Interviewer: The target is HPr from Bacillota, a phosphocarrier protein involved in bacterial sugar uptake.

Its sequence is: MVSASTVIKNPSGLHLRPAGILCKEALLYKSKVSFKIRTTTANAKSVLSVLGACVKSGDEITFVCEGPDEKEALAAMVKIVEDGLGE

The starting design is a 67-residue minibinder: GPKEANAIALEILAKFKGRPRLIKRVLRASLAGGSVKDPPGRALTKLVAKLSKATQRRFLDILEAED

Co-folded model of the target and the binder:
């Protein structure tokens, strides 16, 4: 189990298209991929769970990855957020 | 099941990401037992119909909360 925190910087946060981009990236990995924000834990592999977390620009989230490719998954999730989720 | 619902939701967002008002309108119509008849709404209606009513309501509630 590995984790890392990152700040959402794209203007839309995890709204519609960024949520889809995040979810599609998470689906590439065998590991469980979740993130925490405030008191919510979201399943990054479920686009409705991602949207329902209501993550906005400027929010900090903590990815938690657990499984055979957990380190690769964590690195990919942090990178795609840092790359701006298509914005 | 959950995997199928997620795949359908992703397809809706990929195809209609610029049309959130259309997505909401079609979801509202489907939950009320109706349909949207204009051509973009017709294709979206077919995708939405593949979702359970519970999933349709969750999707709509999420989109309305973001307004």
């Amino acid at each position: 189990m590995v984790s890392a925190s990152t700040v959402i910087k794209n203007p839309s946060g995890l709204h519609l298209r960024p949520a889809g981009i995040l979810c599609k990236e998470a689906l590439l990995y065998k590991s469980k991929v979740s993130f925490k924000i405030r008191t919510t834990t979201a399943n990054a592999k479920s686009v409705l769970s991602v949207l329902g977390a209501c993550v906005k620009s400027g929010d900090e989230i903590t990815f938690v990855c657990e499984g055979p490719d957990e380190k690769e998954a964590l690195a990919a999730m942090v990178k795609i957020v840092e790359d701006g989720l298509g914005e | 099941g959950p995997k199928e619902a997620n795949a359908i939701a992703l397809e809706i967002l990929a195809k209609f990401k610029g049309r959130p008002r259309l997505i909401k309108r079609v979801l509202r119509a489907s939950l009320a037992g109706g349909s949207v008849k204009d051509p973009p709404g017709r294709a979206l209606t077919k995708l939405v119909a593949k979702l359970s009513k519970a999933t349709q309501r969750r999707f709509l509630d999420i989109l309305e909360a973001e307004d």

Which part of HPr does it cover?

Designer: A largely helical surface. One stretch of the target supplies His15, Leu16, Arg17, Gly20, Cys23, Lys24 and Leu27, and another supplies Lys45 through Ser49, plus Leu51 and Gly52. Every structure and effect here is predicted, and none is measured.

Interviewer: Taking the starting design as the template, what does L10S do in helix 1?

Designer: It gives a far poorer predicted binder. The binder's Leu10 rests against Gly20, Cys23, Lys24 and Val47 of HPr, and with serine no reliable binding arrangement emerges. A small polar group probably cannot cover that mostly nonpolar patch.

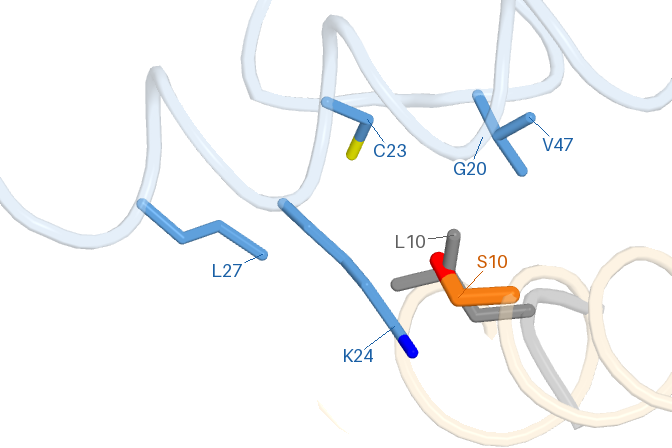
L10S, with the old side chain gray, the new one orange, and target Gly20, Cys23, Lys24, Leu27 and Val47 blue. Each close-up shows one of several predicted models, with close polar atoms joined by dashes; the text counts only contacts that most of the models share.

Interviewer: And G18D, in the loop after that helix?

Designer: It is predicted to boost binding, and this variant becomes the template. Neither glycine nor aspartate keeps a lasting contact with HPr here, but the binder's Lys17 no longer lies close to the target's Arg17. The added negative charge may ease repulsion between those positive side chains.

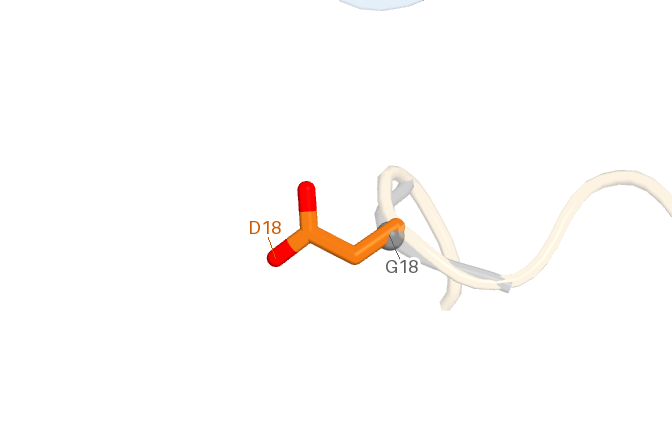
G18D, with no target residue near enough to show.

Interviewer: What about I62Y in helix 4?

Designer: That is predicted to be damaging. Tyrosine meets the same target residues as isoleucine, Leu48, Leu51 and Gly52, so the contacts alone don't explain it. The larger ring may fit less comfortably.

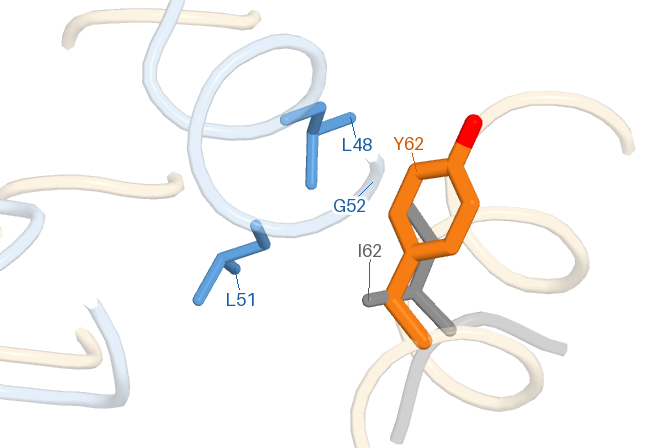
I62Y beside target Leu48, Leu51 and Gly52.

Interviewer: How does L10Y fare?

Designer: It is predicted to diminish binding sharply. Of leucine's partners on HPr, tyrosine retains only Gly20. Elsewhere, binder Ala9 reaches target Leu48, binder Pro20 leaves target Leu16, and Lys17 again approaches the target's Arg17. The ring seems unable to settle where leucine does.

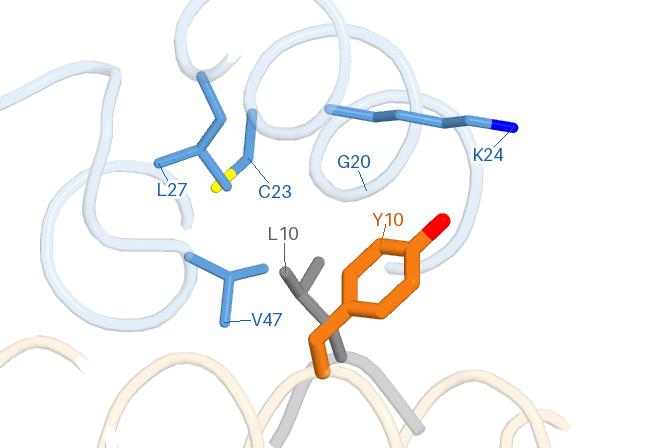
L10Y with target Gly20, Cys23, Lys24, Leu27 and Val47.

Interviewer: And T55M, in helix 4?

Designer: This variant is a poorer predicted binder. Threonine only grazes the target's Leu48, whereas methionine lies against it. The fuller contact doesn't account for the result, though confining a long, flexible side chain may cost more than it returns.

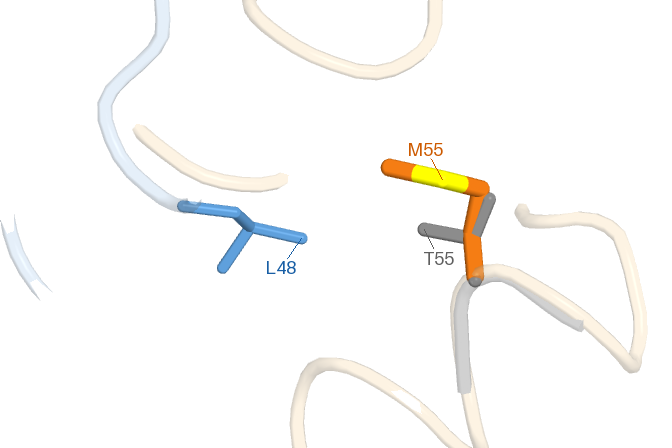
T55M next to target Leu48.

Interviewer: What happens with E66K, near the binder's C-terminus?

Designer: The mutation is predicted to be tolerated, with no real gain, so the template keeps Glu66. Both side chains lean on the target's His15, which suggests that this contact doesn't need a negative charge. Binder Lys17 also moves back near target Arg17, without an evident penalty.

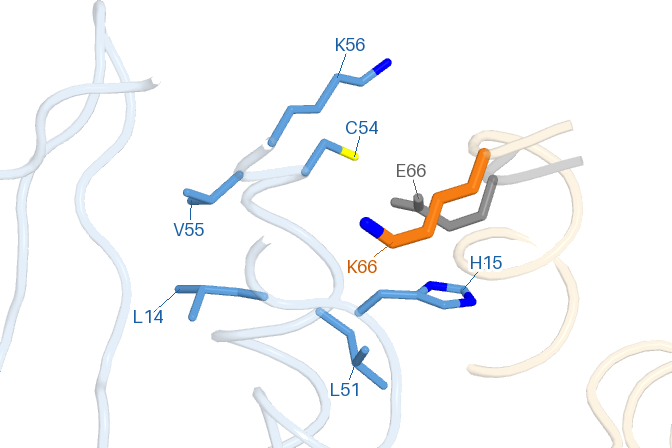
E66K with target Leu14, His15, Leu51, Cys54, Val55 and Lys56.

Interviewer: And R19N, back in the loop?

Designer: It is predicted to be neutral, and Arg19 stays. Neither residue engages HPr consistently, which may be why the swap matters little. Here too the binder's Lys17 comes close to the target's Arg17.

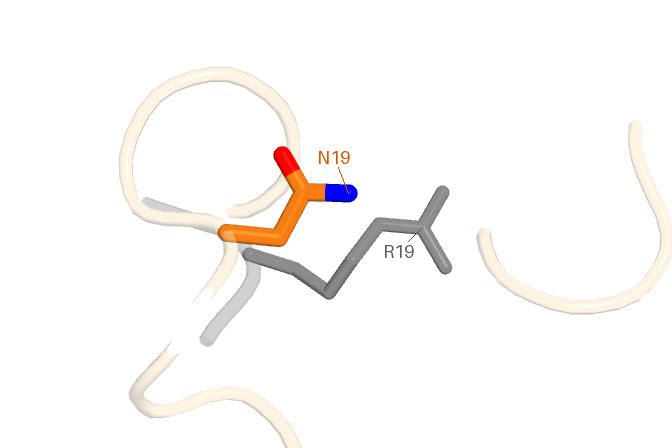
R19N, with no target residue within drawing range.

Interviewer: What does L13V do in helix 1?

Designer: It makes a better predicted binder, so the template now carries G18D and L13V. In the previous template, Leu13 touches the target's Val47. Valine touches the target's Leu16 instead, and the binder's Ile23 joins it there. The shorter side chain may let this part of the binder settle around Leu16.

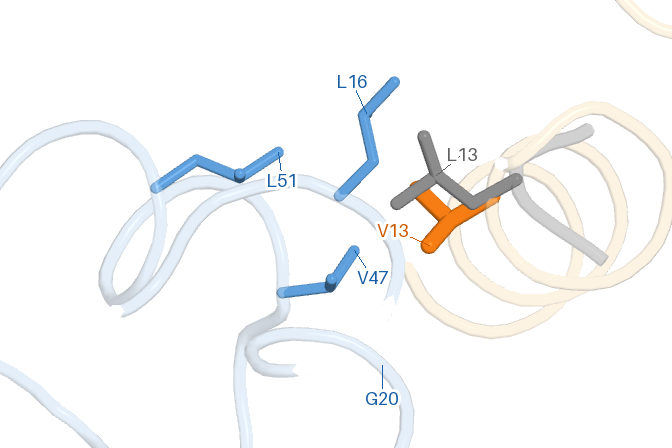
L13V among target Leu16, Gly20, Val47 and Leu51.

Interviewer: How does L10G compare with that template?

Designer: It is predicted to diminish binding. Glycine holds none of leucine's contacts with target Gly20, Cys23, Lys24 and Val47, and the binder sits differently on HPr. Losing the side chain probably removes an anchor, and glycine also tends to destabilize helices.

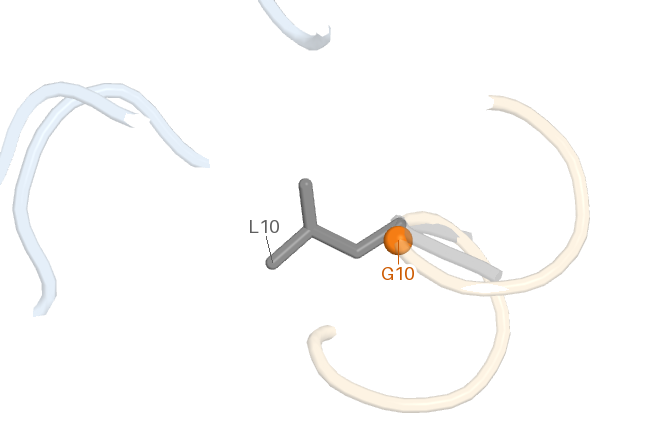
L10G, with the old binder laid onto the new pose and no target residue close enough to draw.

Interviewer: What about V13I?

Designer: Isoleucine is predicted to be tolerated but no better, so Val13 remains. It keeps the contact with target Leu16 and adds target Val47, while the binder's Pro20 and Ile23 both come away from Leu16. The gain and the losses may roughly cancel.

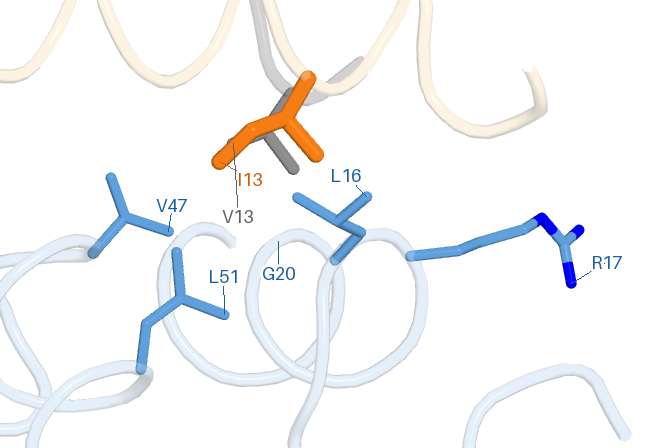
V13I with target Leu16, Arg17, Gly20, Val47 and Leu51.

Interviewer: And V13E?

Designer: That one is predicted to be severely damaging. Where valine rests on the target's Leu16, glutamate leaves the binder without a convincing placement. A carboxylate is costly to strip of water, and a nonpolar neighbour would offer little in return.

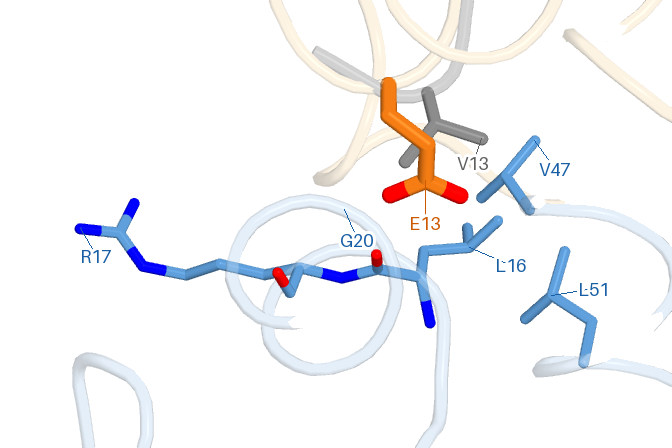
V13E laid onto the earlier design's pose, with target Leu16, Arg17, Gly20, Val47 and Leu51.

Interviewer: What is the effect of F59E, in helix 4?

Designer: The result is a much poorer predicted binder. Phe59 lies against the target's Leu48, and with glutamate the complex has no well-defined arrangement. The likely cause is the exchange of a broad hydrophobic face for a charge beside that leucine.

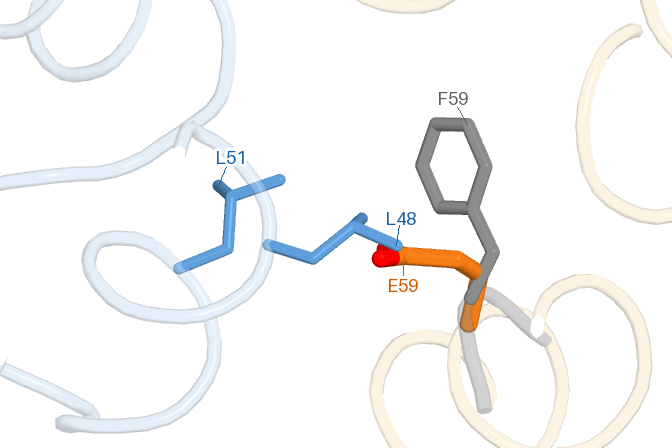
F59E laid onto the earlier design's pose, with target Leu48 and Leu51.

Interviewer: And R58A, one position earlier?

Designer: It is predicted to diminish binding greatly. The binder's Arg58 also presses against target Leu48, whereas alanine finds no stable partner and the binder adopts another pose. Arginine has a hydrocarbon stem as well as a charge, and that reach may help hold helix 4 in place.

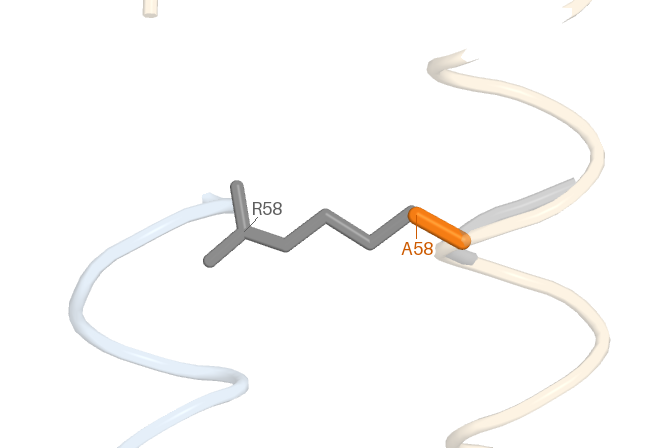
R58A, with the old binder overlaid on the new pose and no target residue near enough to show.

Interviewer: How about N6Y, early in helix 1?

Designer: The mutation is predicted to be damaging. Asn6 hydrogen-bonds to the target backbone at Lys45 and Val47. With tyrosine the binder docks differently: the new side chain meets target Leu14, His15 and Leu51 and hydrogen-bonds to the backbone of Val55. These contacts apparently don't make up for losing the arrangement that the compact amide supports.

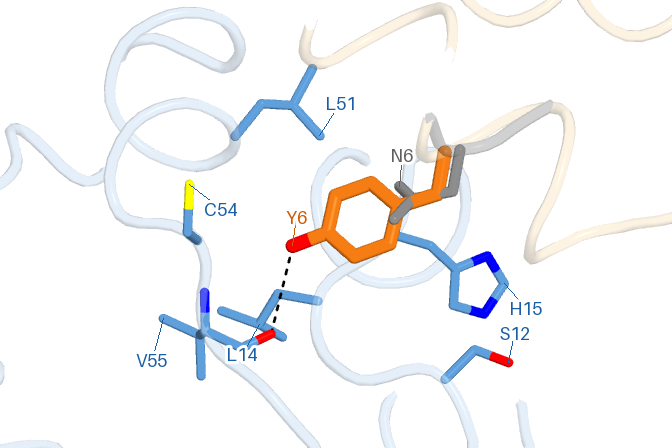
N6Y, with the old binder laid onto the new pose, beside target Ser12, Leu14, His15, Leu51, Cys54 and Val55.

Interviewer: What does V13R give?

Designer: A far poorer predicted binder. Valine's contact with target Leu16 gives way to a complex with no dependable geometry. Since glutamate behaves similarly, position 13 seems to need a nonpolar side chain and to reject charge of either sign.

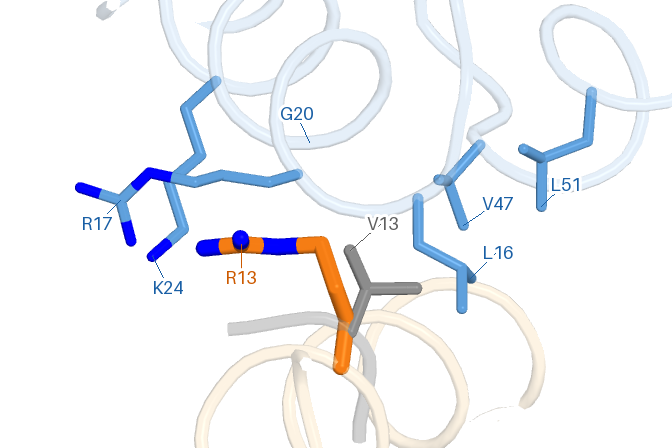
V13R with target Leu16, Arg17, Gly20, Lys24, Val47 and Leu51.

Interviewer: And K17A, in the loop?

Designer: It is predicted to be advantageous, and it joins G18D and L13V in the template. Lysine touches the target's Arg17 but brings a positive charge up against it. Alanine keeps that contact without the charge and also meets target Leu16, although the binder's Pro20 loses touch with that leucine. Less repulsion and a closer fit are both plausible reasons.

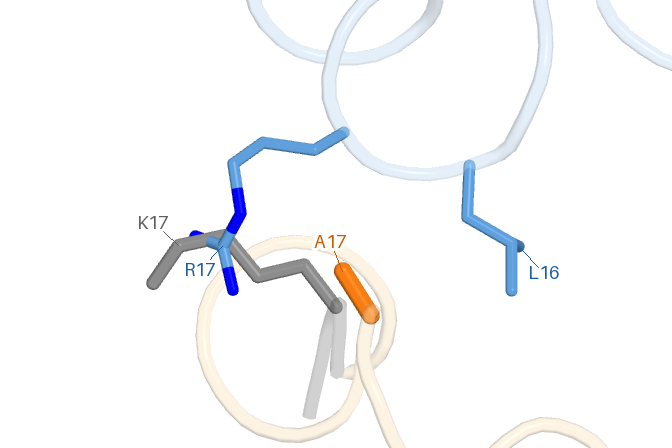
K17A beside target Leu16 and Arg17.

Interviewer: What about A17M at the same position?

Designer: Methionine is predicted to diminish binding, so Ala17 stays. It still touches target Arg17, but the contact with target Leu16 goes, as does a salt bridge that the template's Asp18 makes with Arg17. Removing the charge seems to be only part of the story, since a long neutral side chain may also disturb the loop's fit.

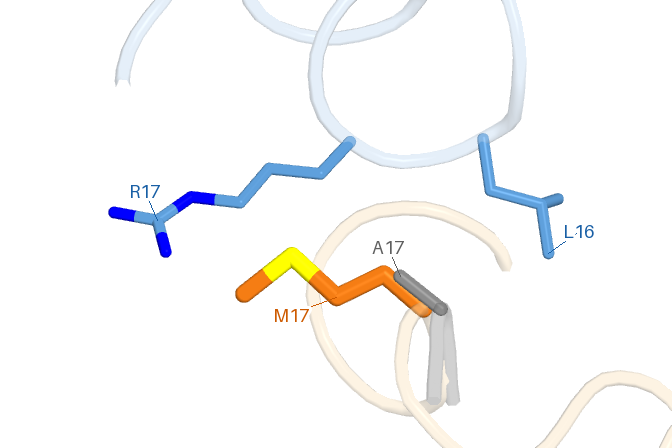
A17M beside target Leu16 and Arg17.

Interviewer: Which variant comes out best overall?

Designer: The one combining L13V, K17A and G18D. It is a far better predicted binder than the starting design, and its interface is modelled with confidence.

Its sequence is: GPKEANAIALEIVAKFADRPRLIKRVLRASLAGGSVKDPPGRALTKLVAKLSKATQRRFLDILEAED

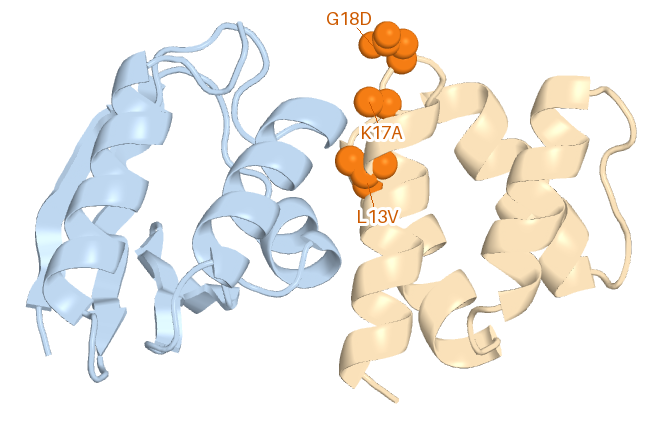
The whole final complex, with the target pale blue, the binder pale orange, and the side chains changed by L13V, K17A and G18D as orange spheres.

Interviewer: So what does this target want from a binder?

Designer: The predictions favor well-fitted nonpolar side chains, with polar contacts around them. In helix 1 of the binder, that means asparagine at position 6 to hydrogen-bond with the target backbone at Lys45 and Val47, and leucine at 10 to cover target Gly20, Cys23, Lys24 and Val47. Serine, glycine and tyrosine all fall short of that leucine. At 13, valine or isoleucine suits the target's Leu16, and charge is strongly disfavored.

In the binder's loop, they favor a small, uncharged alanine at 17 over lysine or methionine, with aspartate at 18 to pair with the target's Arg17. In helix 4, they favor keeping Arg58, Phe59 and Ile62 around the target's Leu48, while avoiding alanine at 58, glutamate at 59, and the extra bulk of methionine at 55 or tyrosine at 62. Binder positions 19 and 66 look more forgiving, though each is judged on a single substitution.